A glutamine on one of the target's helices sat in the middle of this site, a polar side chain among leucine, valine and alanine neighbors. The target was an acylphosphatase from the Parcubacteria group, possibly one domain of the full protein, and the binder was a nanobody.

Target: MKTRLECVISGKVQGVFFRDFIQERAFELGLTGLVSNRHDGTVSFIAEGEKPQLEKLLVAAQAGPARAEVTNIDMQWLEPIGEFFTFSVVAGRE

Starting nanobody: QVQLVESGGGLVQPGRSLRLSCAASGYTISGQLLAWYRQAPGKQRELVASILNPESIYYADSVKGRFTISRDNGKNTVYLQMNSLKPEDTAVYYCNVAGGNYWGQGTQVTVSS

The two are predicted to dock like this:
């Protein structure tokens, strides 16, 4: 059963290749969605797919890439919309 | 109000075990991503272990095979079983609930001869 996970990730999370890290994990897990930097210094992602795979993505996001320091994750579990066909990084500064 | 209270720290010899507990009040931990972090003097805080459910658990490489994170939703408590302790495990250990940005005050673990 497909579901949707939306997260906003706080901490030292921009400029550390966090978006690339999330995309790589999402791709390995067969998930669709997007990840972007926010102007407030956080990283947000939307992911859709099977709940066990989304749960693995969430745990991976908390660990983060080596140079990141995650201090908080705001998460929402939602009904899927089916709007994504791949997992994209929204372009912007690292 | 939300409180996370760690306990179970102490001074132990290398090779011994400790079990840390983190009791939550004012917040239900069921379904939440729970974590233990540690911070040694002069170092950045690091993620030690986290658990969302029995199939979604993370361990840092430095503790894998020695530490076990678990939860008891009925007691609203998260645990860290620390076996085969080493001097490099010396740190203040903090529990964390990710979704609410809730942190405990920490419990000291010192591993020394």
């Amino acid at each position: 059963m497909k579901t949707r996970l939306e997260c906003v990730i706080s901490g030292k999370v921009q400029g550390v290749f966090f978006r690339d890290f999330i995309q790589e994990r999402a791709f390995e897990l067969g998930l669709t969605g997007l990840v972007s930097n926010r102007h407030d210094g956080t990283v947000s992602f939307i992911a859709e797919g099977e709940k066990p795979q989304l749960e693995k993505l969430l745990v991976a996001a908390q660990a983060g890439p080596a140079r990141a320091e995650v201090t908080n994750i705001d998460m929402q579990w939602l009904e899927p919309i089916g709007e994504f066909f791949t997992f994209s990084v929204v372009a912007g500064r690292e | 109000q939300v409180q996370l209270v760690e306990s179970g720290g102490g001074l132990v010899q290398p090779g011994r075990s400790l079990r840390l507990s983190c009791a939550a009040s004012g917040y239900t931990i069921s379904g939440q991503l729970l974590a233990w972090y540690r911070q040694a003097p002069g170092k950045q805080r690091e993620l030690v272990a986290s658990i969302l459910n029995p199939e979604s658990i993370y361990y840092a490489d430095s503790v894998k095979g020695r530490f076990t994170i678990s939860r008891d939703n009925g007691k609203n408590t998260v645990y860290l079983q620390m076996n085969s302790l080493k001097p490099e495990d010396t740190a203040v250990y903090y529990c964390n609930v990710a979704g609410g940005n809730y942190w405990g005050q920490g419990t000291q673990v010192t591993v020394s001869s």

Numbering runs sequentially along each chain, without an antibody scheme. All structures and binding changes here were a model's predictions rather than experimental observations.

That glutamine, target Gln62, began hydrogen-bonded to binder Ser50 and flanked by binder Leu33 and Leu47. Along the helix, the binder's Leu33 and Leu52 met target Leu58, its Leu52 and Asn53 met target Glu55, and its Leu47 and Tyr58 covered target Ala63. In CDR3, Asn101 reached Asn72 on a target strand. Each design edited the working design, the best so far, and was compared with it.

L52V+N96S+A98V was predicted to bind much more weakly. In CDR2, Val52 kept target Glu55 but traded Leu58 for Val59. In CDR3, Ser96 lost a faint touch on target Gln62, Val98 settled against target Ile73, and Asn101 lost its backbone hydrogen bond. The new packing, including binder Ser56 on target Lys56, apparently did not compensate.

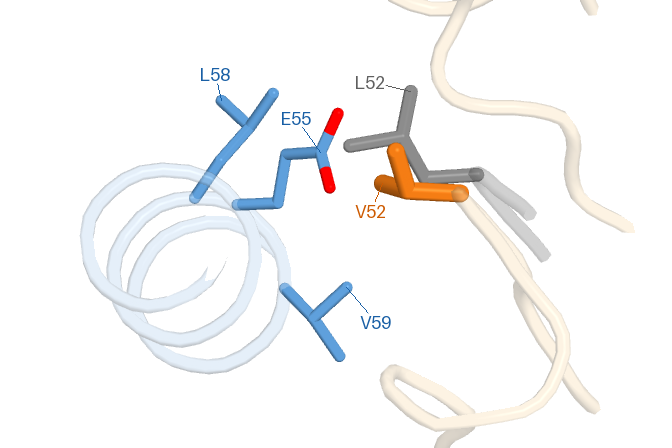
L52V near target Glu55, Leu58 and Val59, with the old side chain gray, the new one orange and target residues blue. The close-ups each come from a single predicted structure, whose polar contacts are dashed; the text goes by what most predictions agree on, which may be fewer bonds.

A35S+L52Y+N53Y came out far behind in the prediction, with no reliable pose. Binder Ala35 had only grazed target Gln62, but the tyrosines replaced both a leucine lying against the helix and the hydrogen-bond partner of target Glu55. Two large rings may have crowded CDR2.

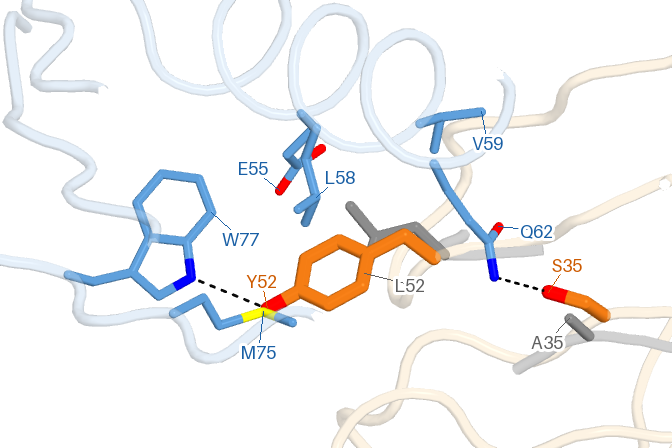
L52Y and A35S near target Glu55, Leu58, Val59 and Gln62.

For L33F+S56N+Y58R, the predicted effect was strongly negative, and the binder could not be placed with confidence. A rigid ring replaced the CDR1 leucine against target Leu58 and Gln62, while a charged arginine replaced the tyrosine over nonpolar target Ala63. Either could have been a poor fit.

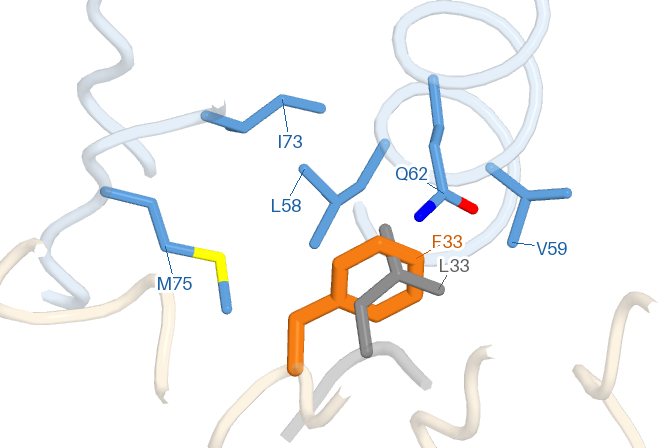
L33F near target Leu58, Val59 and Gln62.

With L52I+S56A+I57S, predicted affinity increased, and this became the working design. Ile52 rested on target Glu55 and Val59 instead of Glu55 and Leu58. Ala56 packed against target Glu55 and Lys56, which serine had only brushed, and position 57 stayed marginal. Nonpolar contact with the carbon stems of those charged residues plausibly outweighed the loss of binder Asn101's backbone hydrogen bond.

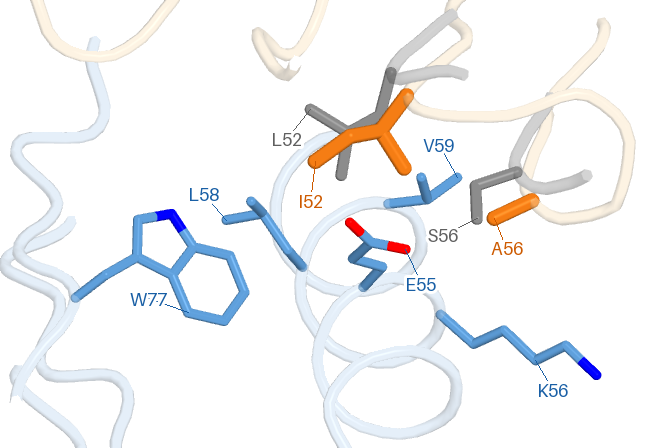
L52I and S56A near target Glu55, Lys56, Leu58 and Val59.

I52V+A56E was predicted to be very damaging. Val52 kept isoleucine's partners with one carbon fewer, while Glu56 held target Lys56 but left target Glu55. An acid might seem to suit the lysine, but the neighboring glutamate may have repelled it.

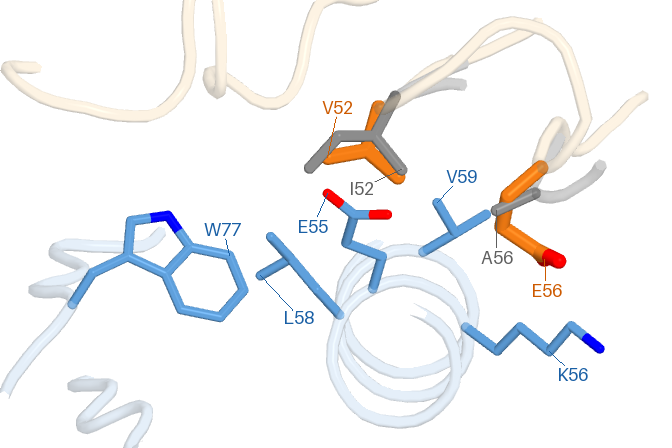
I52V and A56E near target Glu55, Lys56 and Val59.

Y58M lowered predicted affinity sharply. Methionine kept target Ala63 and added Val59, so lost partners could not explain the result. A broad, rigid ring probably covered this patch better than a flexible chain.

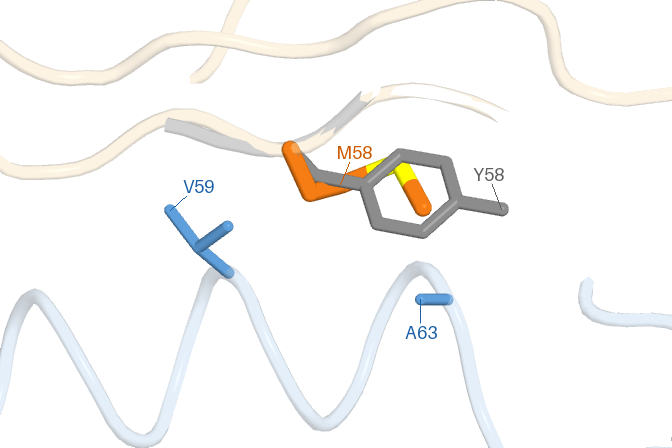
Y58M near target Val59 and Ala63.

S50T+A56R fell far behind in the prediction and gave no trustworthy complex. Threonine retained the hydroxyl that had bonded to target Gln62 but added a methyl group. Arginine brought bulk and positive charge beside target Lys56. The two effects could not be separated.

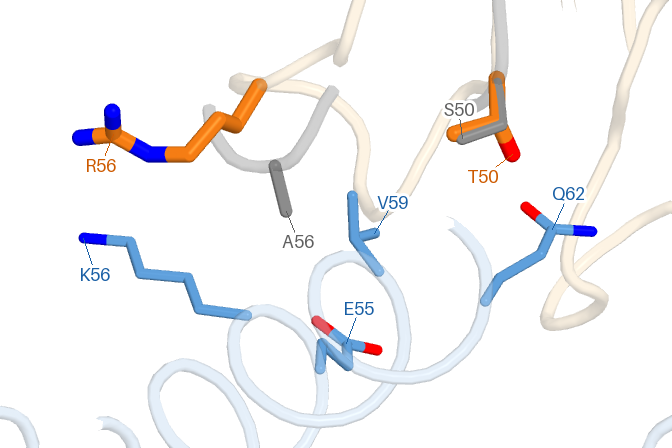
A56R and S50T, laid onto the earlier pose, near target Glu55, Lys56 and Gln62.

The predicted effect of S50R+Y58S was heavily negative, and the pose was uncertain. A long arginine replaced the compact partner of target Gln62, and serine removed the ring over target Ala63, probably crowding one spot while uncovering another.

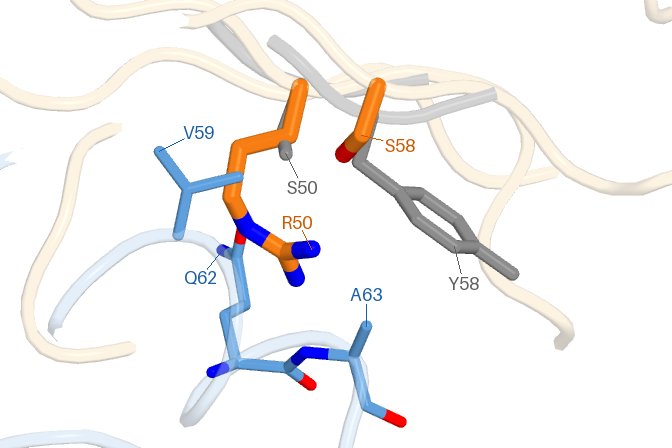
S50R and Y58S, laid onto the earlier pose, near target Gln62 and Ala63.

A56L was predicted to bind far more weakly. Leucine kept target Glu55 and Lys56 and also reached Val59. Since it was nonpolar like alanine, its size or shape was the likely problem: touching more residues need not mean fitting better.

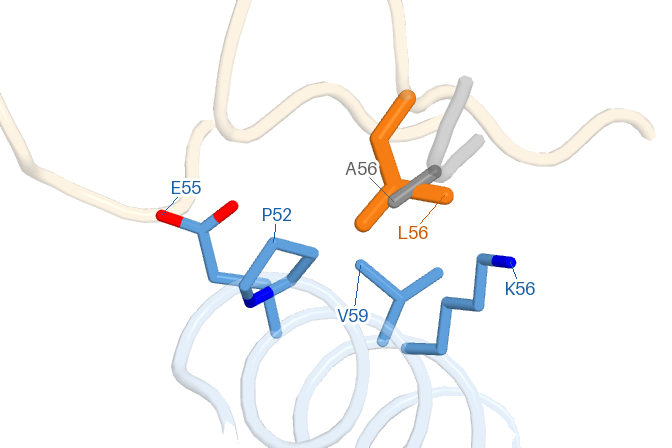
A56L near target Glu55, Lys56 and Val59.

With L33F+N101V, predicted affinity decreased steeply and no dependable pose emerged. Phenylalanine again replaced the leucine against target Leu58 and Gln62, while valine removed the polar amide beside target Asn72. Either might have been responsible.

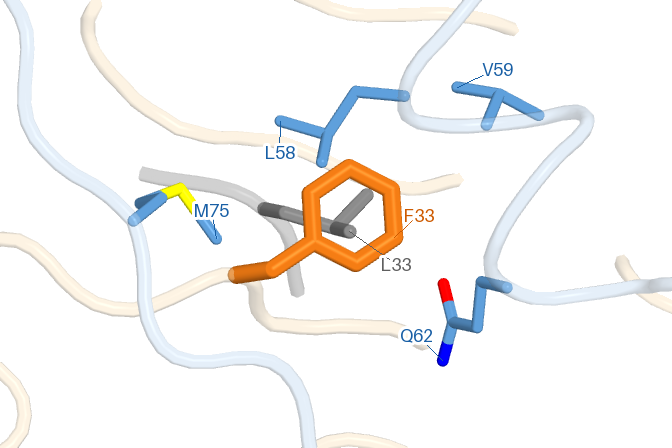
L33F near target Leu58, Val59 and Gln62.

I52T+N101T was predicted to be highly damaging. Thr52 still met target Glu55 and Val59, though with less nonpolar surface, and Thr101 scarcely reached target Asn72. Binder Ser50 also lost its hydrogen bond to target Gln62, suggesting that the disturbance had spread.

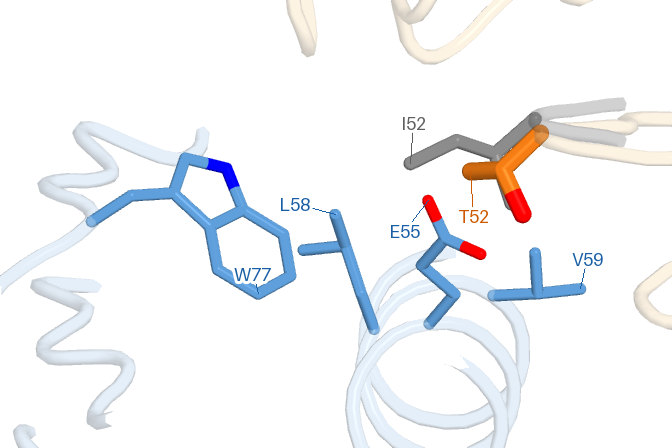
I52T near target Glu55, Leu58 and Val59.

L33M+I52M+A56F came out far behind in the prediction, without a credible placement. Flexible methionines replaced two branched side chains on the target helix. Phenylalanine at 56, where leucine had already fared badly, may have been too large for the spot by target Glu55 and Lys56.

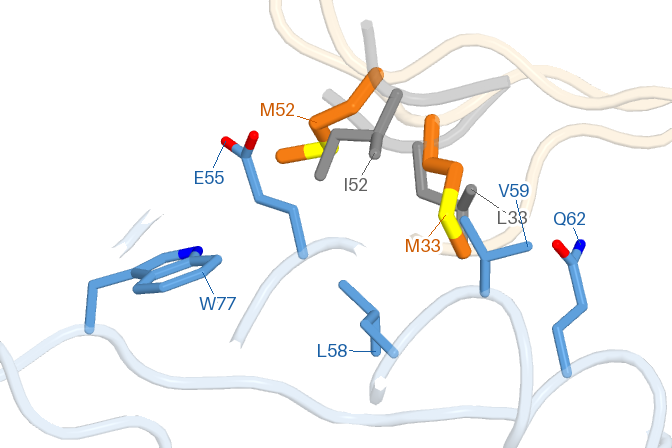
L33M and I52M near target Glu55, Leu58, Val59 and Gln62.

For S57A+Y58Q+A98V, the predicted effect was severely negative, leaving the binding mode unresolved. Binder Ser57 and Ala98 had made only glancing contacts. Replacing the ring over target Ala63 with a polar glutamine was a reasonable suspect, though not an isolated one.

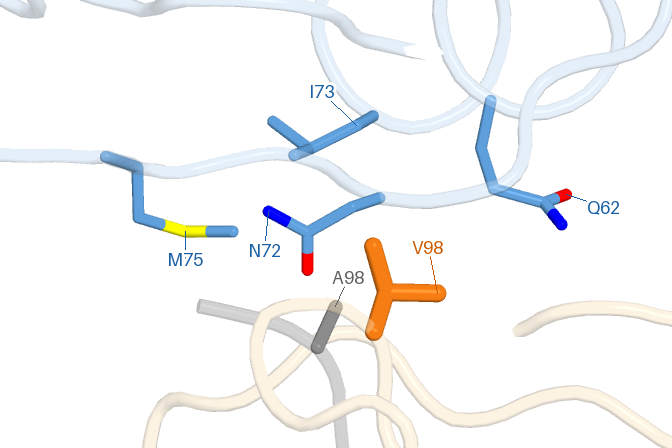
A98V near target Gln62, Asn72, Ile73 and Met75.

L34V+S57L was predicted to bind more tightly and became the working design. Position 34 in CDR1 had no steady target contact before or after, and Leu57, like serine, just skimmed target Val59. Binder Ile52, however, gained packing on target Leu58, so the benefit may have come indirectly, from how the loops sat.

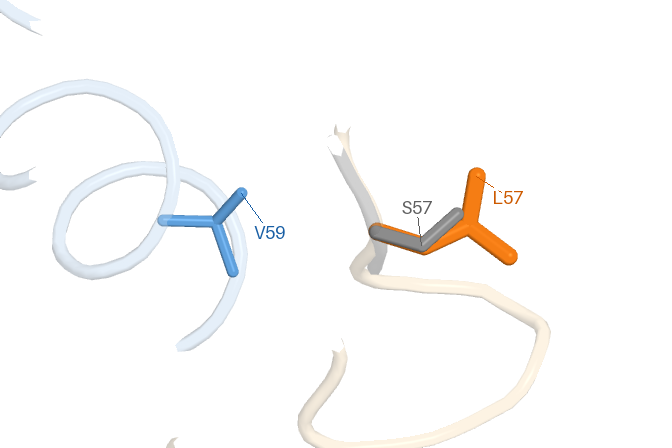
S57L near target Val59.

G99K was predicted to be advantageous and was carried forward. Glycine in CDR3 had hardly touched target Met75, whereas lysine packed against it. The long carbon stem probably supplied nonpolar contact while the charged tip could stay in water.

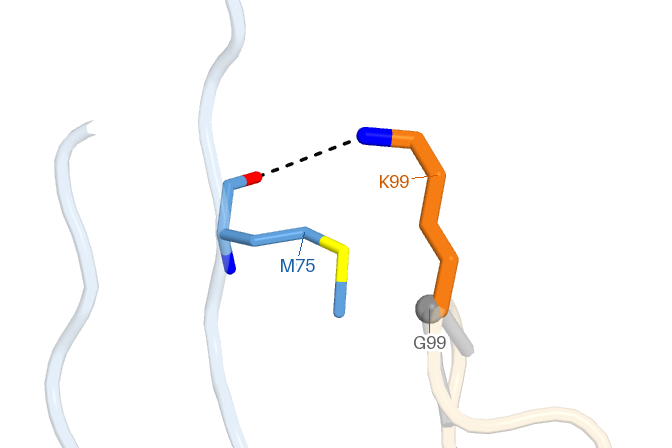
G99K near target Met75.

E55Y+L57P cut predicted affinity greatly and produced no convincing pose. The binder's own Glu55 had lain lightly against target Lys56, and its Leu57 against target Val59. Such slight contacts explained little, though losing a favorable charge or constraining CDR2 with proline could have mattered.

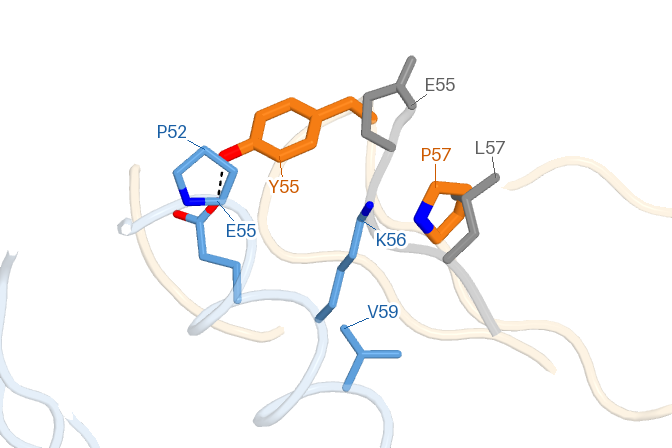
Binder edits E55Y and L57P near target Glu55, Lys56 and Val59.

L33V+S50D+Y58V was predicted to be severely damaging, with no firm placement. Valines shortened the side chains over target Leu58 and Ala63, and aspartate put a charge, possibly a buried one, where serine had bonded to target Gln62.

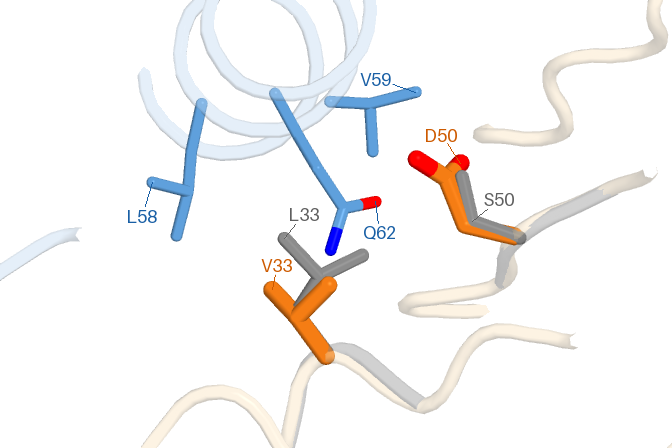
L33V and S50D, laid onto the earlier pose, near target Leu58, Val59 and Gln62.

L33Q+I52V trailed badly in the prediction, and its pose was unreliable. Both original side chains had rested on target Leu58. Making one polar and the other shorter plausibly left that leucine poorly covered.

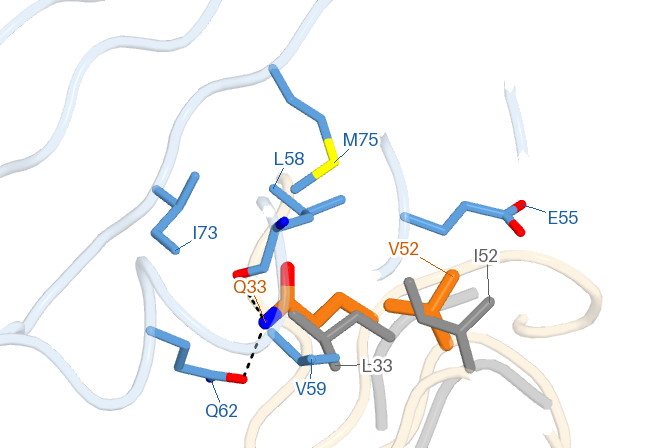
L33Q and I52V near target Glu55, Leu58, Val59 and Gln62.

Y58D+K99T was predicted to bind much more weakly. Asp58 only grazed target Val59 and Ala63. Thr99 gave up target Met75 for a backbone-to-backbone hydrogen bond with target Ile73, and binder Asn101 regained its backbone bond to target Asn72. Meanwhile, binder Gln44 and Ser50 lost hydrogen bonds to target Glu69 and Gln62, and binder Ala56 left target Lys56. The gains along the strand apparently could not repay these losses.

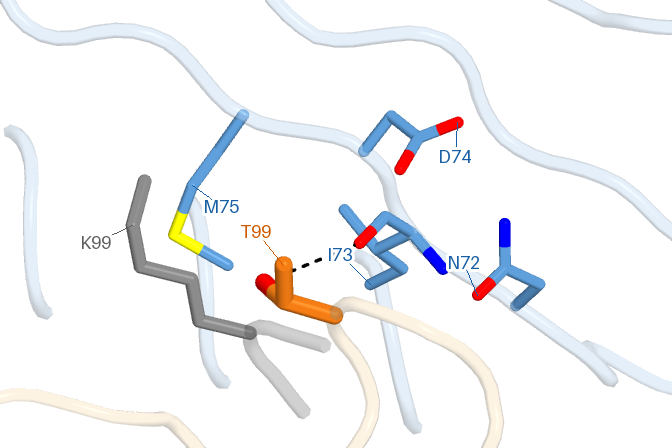
K99T near target Asn72, Ile73 and Met75.

The best design overall thus differed from the start by L34V+L52I+S56A+I57L+G99K. It came out far ahead of the start in the prediction, with a confidently modelled interface.

Final nanobody: QVQLVESGGGLVQPGRSLRLSCAASGYTISGQLVAWYRQAPGKQRELVASIINPEALYYADSVKGRFTISRDNGKNTVYLQMNSLKPEDTAVYYCNVAKGNYWGQGTQVTVSS

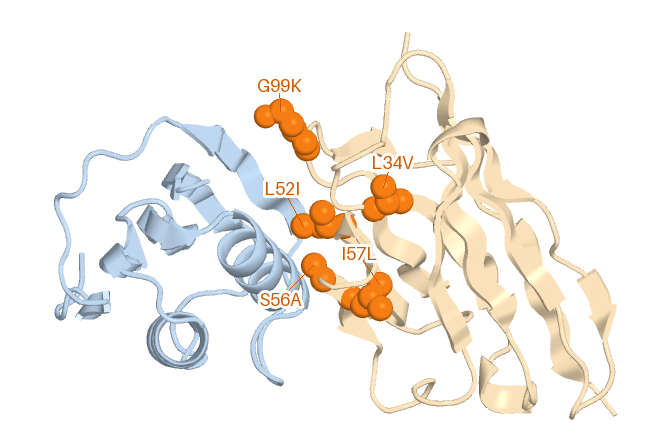
The final complex, with the target pale blue, the binder pale orange and side chains that differ from the start as orange spheres.

For this target, the predictions favored close nonpolar cover of the helix: binder Leu33 and Ile52 around target Leu58 and Val59, and binder Leu47 and Tyr58 over target Ala63. Hydrogen bonds accompanied it, from binder Ser50, Asn53, Gln44 and Asn101 to target Gln62, Glu55, Glu69 and Asn72, respectively. Single edits gave the clearest lessons, favoring small alanine over leucine at binder position 56, tyrosine over methionine at 58, and lysine over glycine at 99, against target Met75.

The predictions argued against bulk or charge at 56 and against giving up the ring at 58. Designs that replaced binder Leu33, Ser50, Ile52 or Asn101 also fared badly, although those edits always came in combination. Overall, well-fitted side chains on the helix were favored over merely reaching more of the target.